Client: What is the target, and where does the binder sit?

Consultant: The target is uL24, a protein of the large ribosomal subunit. The site combines hydrophobic strand residues, a basic patch and a loop carrying a methionine. All structures and binding outcomes here are computed, not measured.

Client: The target sequence is: MHIKKGDKVIVITGKDKGKTGTVIEALPKRDRVVVEGVNIVKKHQKPTQMNPEGGITEFEAAIHVSNVMLLDPKTNKPTRVGTKIEDGKKVRVAKKSGEIIK

The starting 88-residue minibinder is: SEDEAMLAVFTDVYFYKQMAKNHRREMEEIRAAGFASAADKKRYRDLKRRVRMLEKLIRTLRRIMEMLDNGEITPEQALRMAQEAQNQ

Predicted structure:
Amino acid sequence: MHIKKGDKVIVITGKDKGKTGTVIEALPKRDRVVVEGVNIVKKHQKPTQMNPEGGITEFEAAIHVSNVMLLDPKTNKPTRVGTKIEDGKKVRVAKKSGEIIK
Amino acid sequence: SEDEAMLAVFTDVYFYKQMAKNHRREMEEIRAAGFASAADKKRYRDLKRRVRMLEKLIRTLRRIMEMLDNGEITPEQALRMAQEAQNQ
Repeated sequence: MHIKKGDKVIVITGKDKGKTGTVIEALPKRDRVVVEGVNIVKKHQKPTQMNPEGGITEFEAAIHVSNVMLLDPKTNKPTRVGTKIEDGKKVRVAKKSGEIIK
Repeated sequence: SEDEAMLAVFTDVYFYKQMAKNHRREMEEIRAAGFASAADKKRYRDLKRRVRMLEKLIRTLRRIMEMLDNGEITPEQALRMAQEAQNQ
């Protein structure tokens, strides 16, 4: 999975198409990410010691990485991701601009 | 399936992480205001207790994810264990 926590992405398909956000959690083995403000779901919680009030809470659910594209840090446009060797290390790059994605 | 069970447990982990984050934010606001009242002090202690409980729950759920990923438990067992952890 070429998307990491902290990356800025745009949703390219589905109900949230066109939204942008920062990846706040990743599940690499399942090719899923949680993106701030994207795929908001509701969860009804019964009262517990941890949440005595209970109720309905909205939060981001994970989406499959095929639903997003990374945003080029220089141009802020959707980009495919390549790799190159920089000082003996593999780094990610925005293919079109050549900008390194940290 | 394994993928469905993993995503369900992961969703709960993320949900509780956000709850803990929100509680910590409120605790910092109370601290920054200087514990202005007895009610604020009581709220702070209650939030601190809830955060500790959430942190324990998150660790348990992450362990269940690890066990499921390693094949140590079945998807059905993972879902049951996660539910039991949340009911405490």

What does the binder mutation Leu57→Val do?

Consultant: It is predicted to be harmless, with no real gain. Either side chain on helix 2 touches target Met50, which binder Tyr16 now also reaches. The starting design remains the incumbent, the best so far, on which each variant builds.

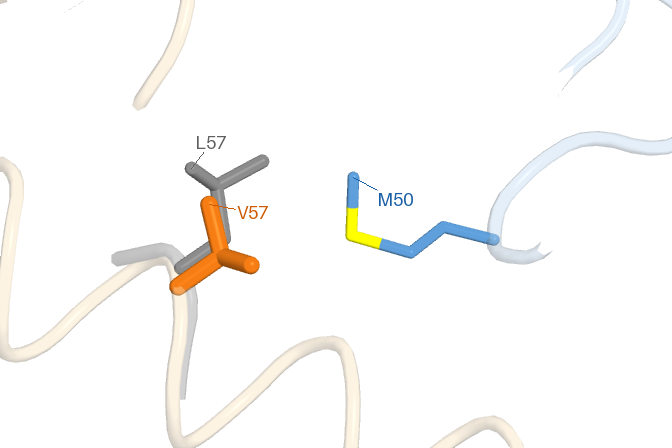
Leu57→Val beside target Met50, with the old side chain gray, the new one orange and target residues blue. Only one of the repeated predictions is pictured each time, with dashes for its possible hydrogen bonds; only those that persist from model to model count as bonds in the text.

Client: And Asp3→Leu?

Consultant: Predicted binding is about the same, so the incumbent stays. This helix 1 position trades salt bridges with target Arg30 and Arg32 for packing against both, while binder Phe15 loses target Lys43. Arginine's hydrocarbon stem may make that exchange tolerable.

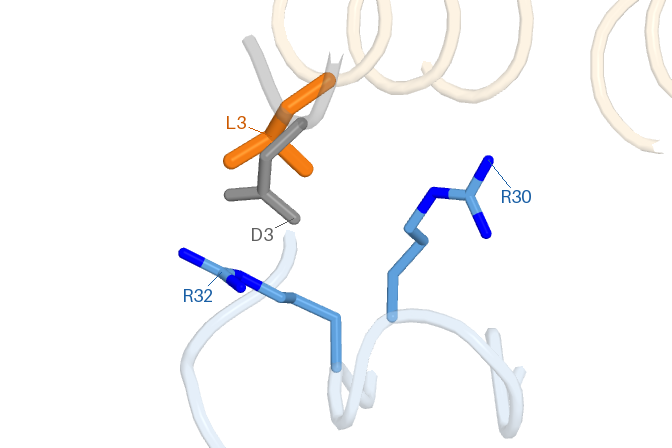
Asp3→Leu with target Arg30 and Arg32.

Client: What about Met19→Ile?

Consultant: It is predicted to boost binding greatly, and this variant becomes the incumbent. Both residues touch target Asn51, but contacts shift along helix 1. Binder Gln18 gains target Thr57 and Phe59, and binder Tyr14 moves its hydrogen bond from target Glu60 to Glu25. Salt bridges from binder Lys17 and Asp69 to target Glu25 and Lys29, respectively, disappear. The stiffer, branched isoleucine may seat the helix better.

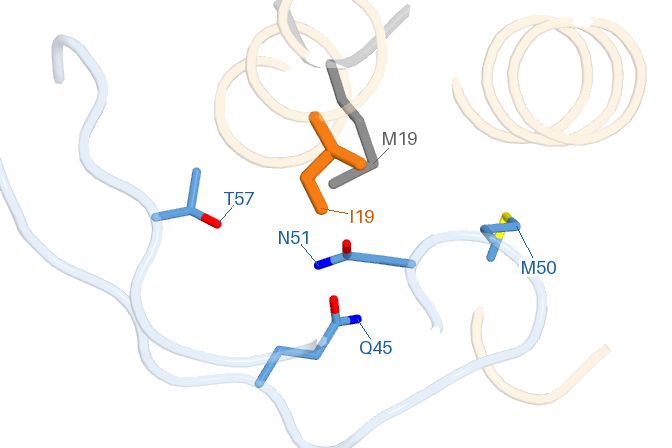
Met19→Ile with target Gln45, Met50, Asn51 and Thr57.

Client: How does Met6→Asp fare?

Consultant: It is predicted to destabilize the complex severely and is dropped. Methionine on helix 1 lies against target Arg30. Aspartate might seem a natural partner for arginine, but the variant has no reliable modelled placement. Perhaps the long nonpolar chain matters more here than charge.

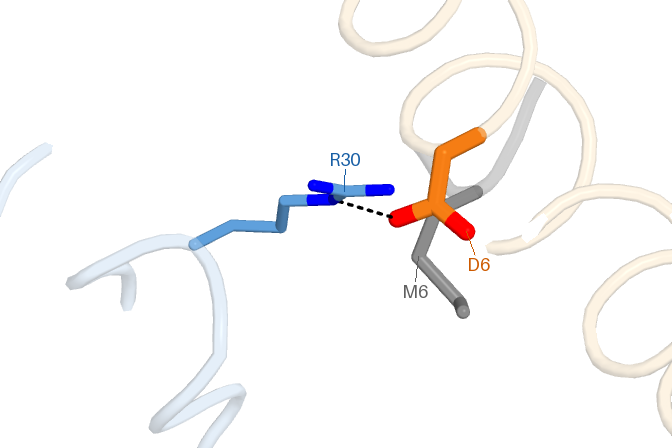
Met6→Asp with target Arg30.

Client: And Leu7→Ala/Ile19→Glu?

Consultant: The pair is predicted to be very harmful, so the incumbent stands. The original helix 1 residues touch target Arg32 and Asn51, respectively, while the variant's position is too uncertain to describe. Shrinking one hydrophobic side chain, charging the other, or both could be responsible.

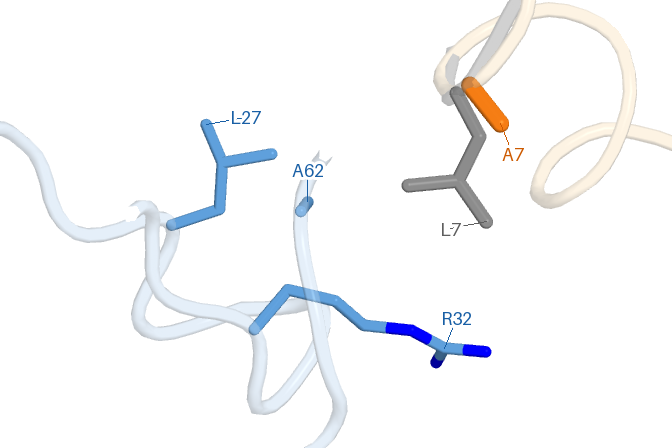
Leu7→Ala with target Leu27, Arg32 and Ala62, the variant overlaid on the earlier design's pose.

Client: What happens with Asp3→Leu/Asp69→Gly?

Consultant: This variant is predicted to bind far worse and is set aside. Binder position 3 gives up its salt bridge to target Arg32 and rests against Arg30. On helix 2, position 69 loses its bridge to target Arg30 and only grazes it. Binder Lys17 regains target Glu25. Removing both acids may cost too much, and glycine may also loosen the helix.

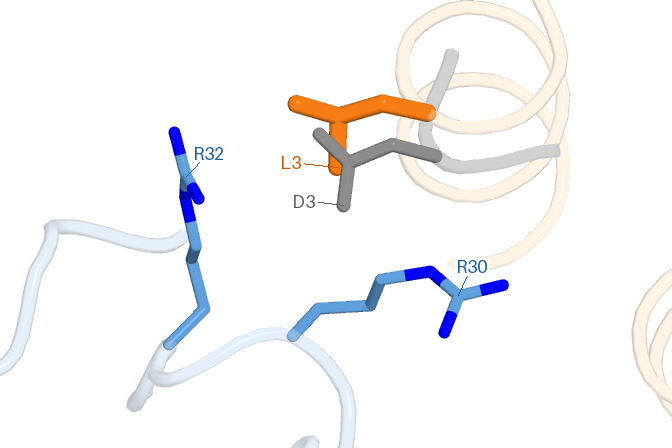
Asp3→Leu beside target Arg30 and Arg32.

Client: And Phe10→Met/Gln86→His?

Consultant: Together they are predicted to diminish binding, and neither is kept. Phe10 on helix 1 covers target Glu25, Leu27, Val34 and Ala62, whereas methionine retains only Leu27. On helix 3, position 86 loses a marginal contact with target Lys43. Losing the broad ring seems the likelier cause, though the pair cannot establish that.

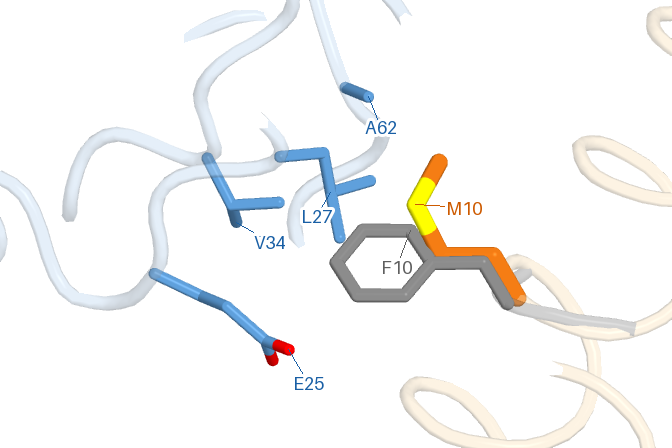
Phe10→Met with target Glu25, Leu27, Val34 and Ala62.

Client: What does Tyr16→Leu do?

Consultant: It is predicted to be neutral, leaving the incumbent in place. The helix 1 tyrosine only brushes target Gln45, and leucine makes no lasting contact, so there is probably little to lose.

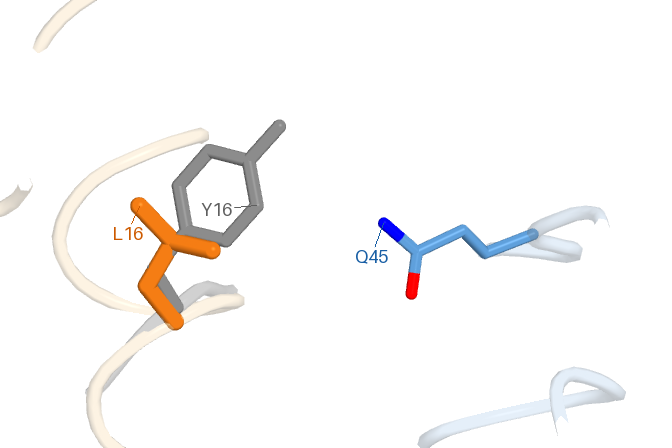
Tyr16→Leu with target Gln45.

Client: How about Asp69→Ala?

Consultant: That is predicted to be harmful and is not adopted. Alanine cannot keep the salt bridge to target Arg30. Binder Asp3 switches from target Arg32 to Arg30, and binder Met6 loses its contact there. Asp69 may help position that arginine for its other partners.

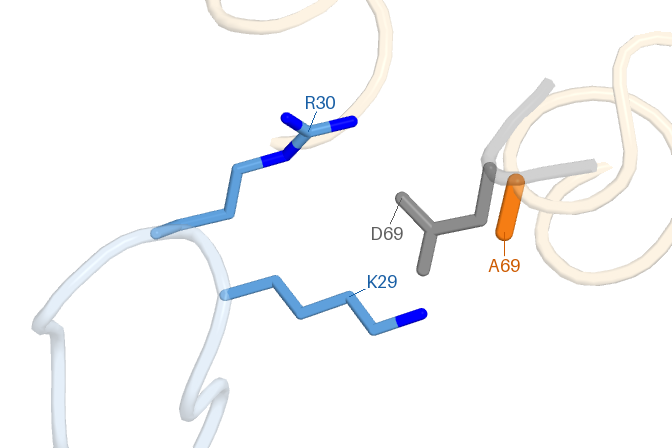
Asp69→Ala with target Lys29 and Arg30.

Client: And Ile19→Val?

Consultant: It is predicted to diminish binding sharply, so isoleucine stays. Valine still touches target Asn51, but binder Gln18 loses target Thr57, binder Phe10 loses target Ala62, and binder Tyr14 returns its hydrogen bond to target Glu60. Binder Lys17 also approaches the like charge of target Lys5. Since methionine also trails isoleucine, this position may need both branching and sufficient bulk.

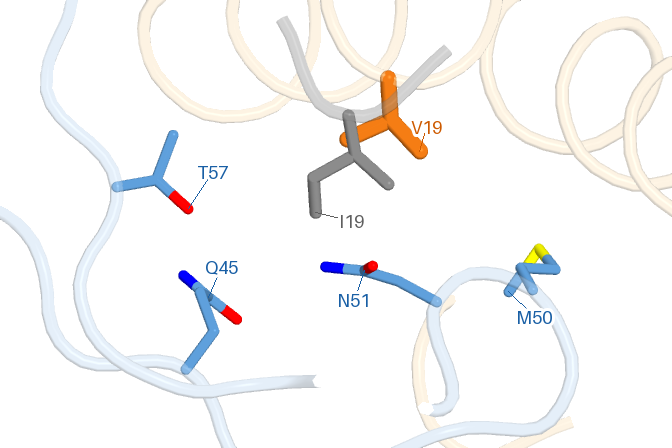
Ile19→Val with target Gln45, Met50, Asn51 and Thr57.

Client: What about Asp69→Ile?

Consultant: This variant is predicted to bind worse than the incumbent and is dropped. Isoleucine leans on target Lys29 instead of bridging to Arg30. As with alanine, binder Asp3 moves to target Arg30 and binder Met6 loses it, suggesting that added bulk does not replace the charge.

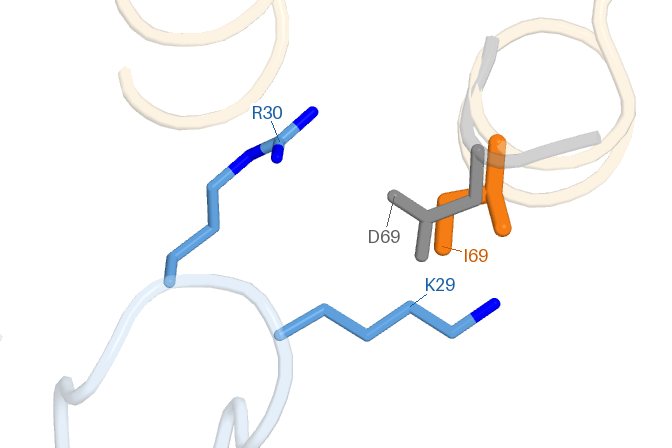
Asp69→Ile with target Lys29 and Arg30.

Client: And Lys17→Tyr?

Consultant: It is predicted to destabilize the complex greatly, so lysine remains. This helix 1 lysine only skims target Glu25, and tyrosine finds no steady partner, which hardly explains so large a loss. The effect may be indirect: binder Tyr14 again shifts to target Glu60, and binder Gln18 leaves target Thr57.

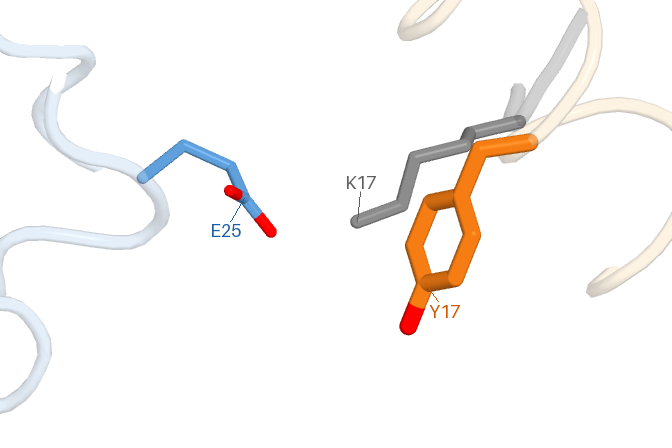
Lys17→Tyr with target Glu25.

Client: How does Thr11→Ser/Arg50→Tyr fare?

Consultant: The combination is predicted to be very harmful and is discarded. In the incumbent, Thr11 on helix 1 touches target Phe59, while Arg50 on helix 2 lies along target Met50 and Pro52 and bridges to Glu53. No dependable arrangement emerges for the variant, and neither mutation can be blamed alone.

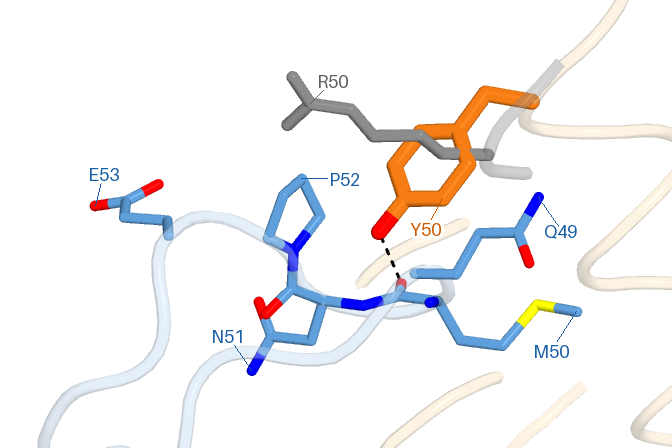
Arg50→Tyr with target Gln49, Met50, Asn51, Pro52 and Glu53.

Client: And Glu2→Asp/Arg50→Gln?

Consultant: These are predicted to stabilize the complex, and both enter the incumbent. Asp2 on helix 1 keeps the salt bridge to target Arg30 without glutamate's packing. Binder Gln50 holds target Met50 and Pro52 but gives up the Glu53 bridge, and binder Tyr16 gains target Met50. The contacts do not clearly explain the gain or show which mutation supplies it.

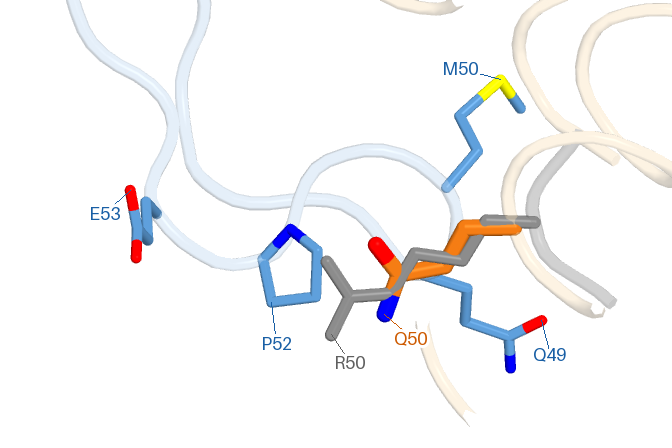
Arg50→Gln with target Gln49, Met50, Pro52 and Glu53.

Client: What does Tyr14→Met do?

Consultant: It is predicted to be helpful and is carried forward. Methionine loses the hydrogen bond to target Glu25 but still nestles against Ile24, Glu25, Val34 and Phe59. Binder Lys17 now forms a salt bridge with that glutamate. A flexible nonpolar chain may fill the patch while freeing the acid for lysine.

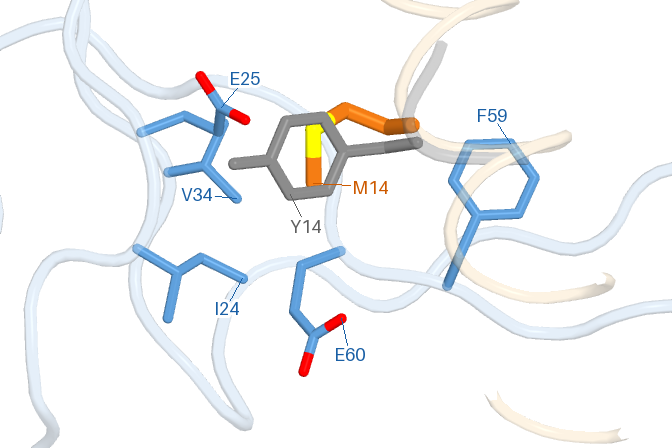
Tyr14→Met with target Ile24, Glu25, Val34, Phe59 and Glu60.

Client: How about Arg49→Trp?

Consultant: Predicted binding hardly changes, and the incumbent holds. The helix 2 arginine has no persistent target partner. Tryptophan reaches target Gln49, but binder Met53 loses it, so one contact may simply replace another.

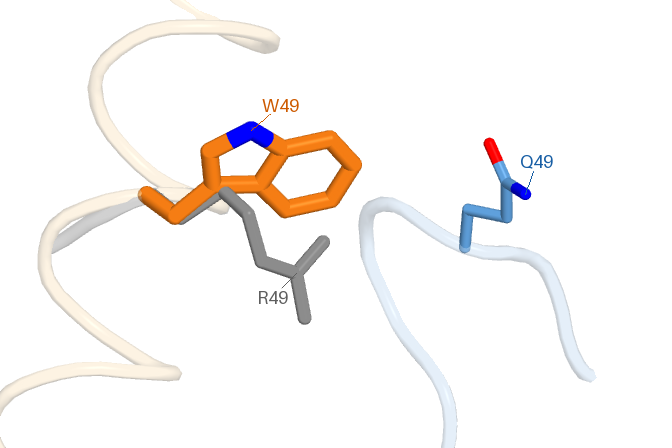
Arg49→Trp with target Gln49.

Client: And Met14→Leu/Asp69→Tyr?

Consultant: The pair is predicted to be harmless but no better, so it is not kept. Leucine retains target Val34 and Phe59, exchanging Ile24 and Glu25 for Ala61. Tyrosine rests on target Lys29, and binder positions 2, 3 and 69 all lose their bridges to target Arg30. New packing, including binder Met65 against target Leu27, may compensate.

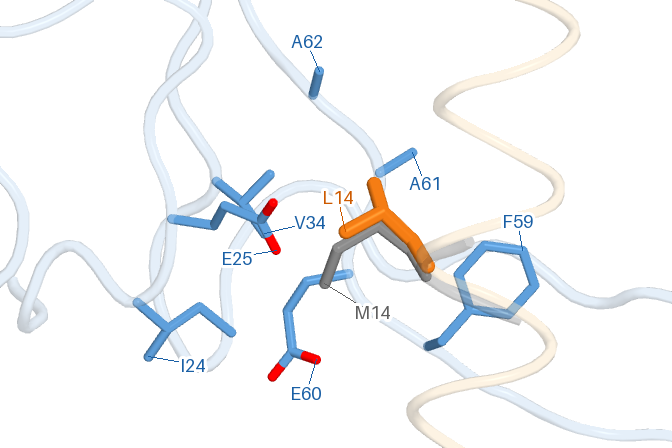
Met14→Leu with target Ile24, Glu25, Val34, Phe59 and Ala61.

Client: What about Phe15→Met?

Consultant: It is predicted to bind about as well, leaving the incumbent unchanged. On helix 1, methionine keeps the ring's contacts with target Lys43, Thr57 and Phe59, but not Gln45. Binder Ile19 gains target Thr57, while binder Met53 loses target Met50. An aromatic ring appears optional here.

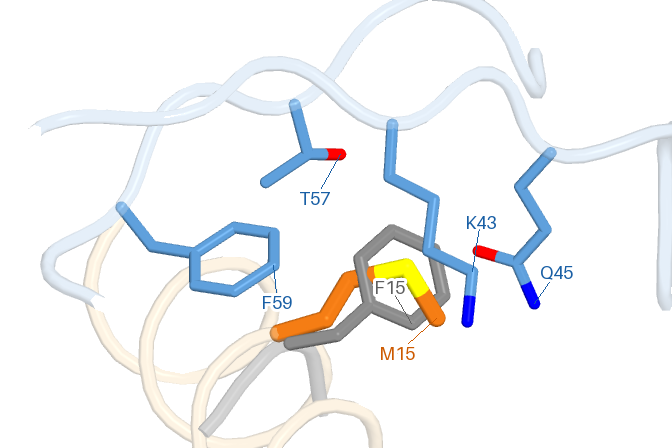
Phe15→Met with target Lys43, Gln45, Thr57 and Phe59.

Client: Which design is best overall?

Consultant: The one carrying Glu2→Asp/Tyr14→Met/Met19→Ile/Arg50→Gln, which is predicted to bind far better than the start, with a confidently modelled interface.

Its sequence is: SDDEAMLAVFTDVMFYKQIAKNHRREMEEIRAAGFASAADKKRYRDLKRQVRMLEKLIRTLRRIMEMLDNGEITPEQALRMAQEAQNQ

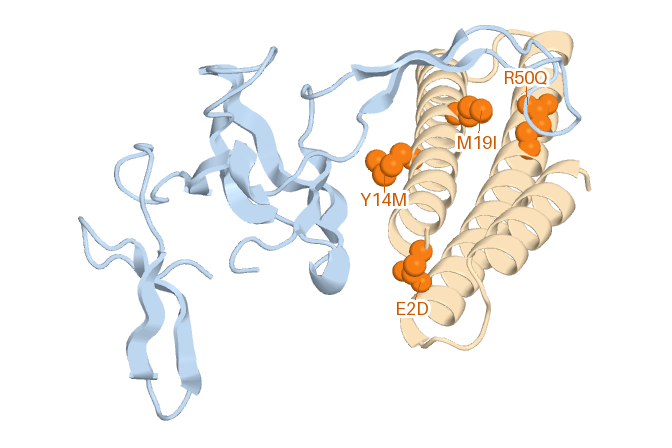
The final complex, with the target pale blue, the binder pale orange and side chains that differ from the start as orange spheres.

Client: What does this target want from a binder?

Consultant: The predictions favor a hydrophobic face on helix 1, with binder Phe10, Met14 and Phe15 covering the strands around target Leu27, Val34 and Phe59. Methionine outdoes tyrosine at position 14 and is tolerated at 15. Position 19 is particular, strongly preferring isoleucine to methionine or valine.

They also favor acids at binder positions 2, 3 and 69 around target Arg30 and Arg32, with binder Met6 and Leu7 lying against those arginines, and binder Lys17 near target Glu25. On helix 2, binder Gln50, Met53, Leu54 and Leu57 gather around target Met50.

Avoid aspartate at 6, tyrosine at 17, and swapping Asp69 alone for alanine or isoleucine. Be cautious about shrinking Leu7, Phe10 or Thr11, although that evidence comes only from paired mutations.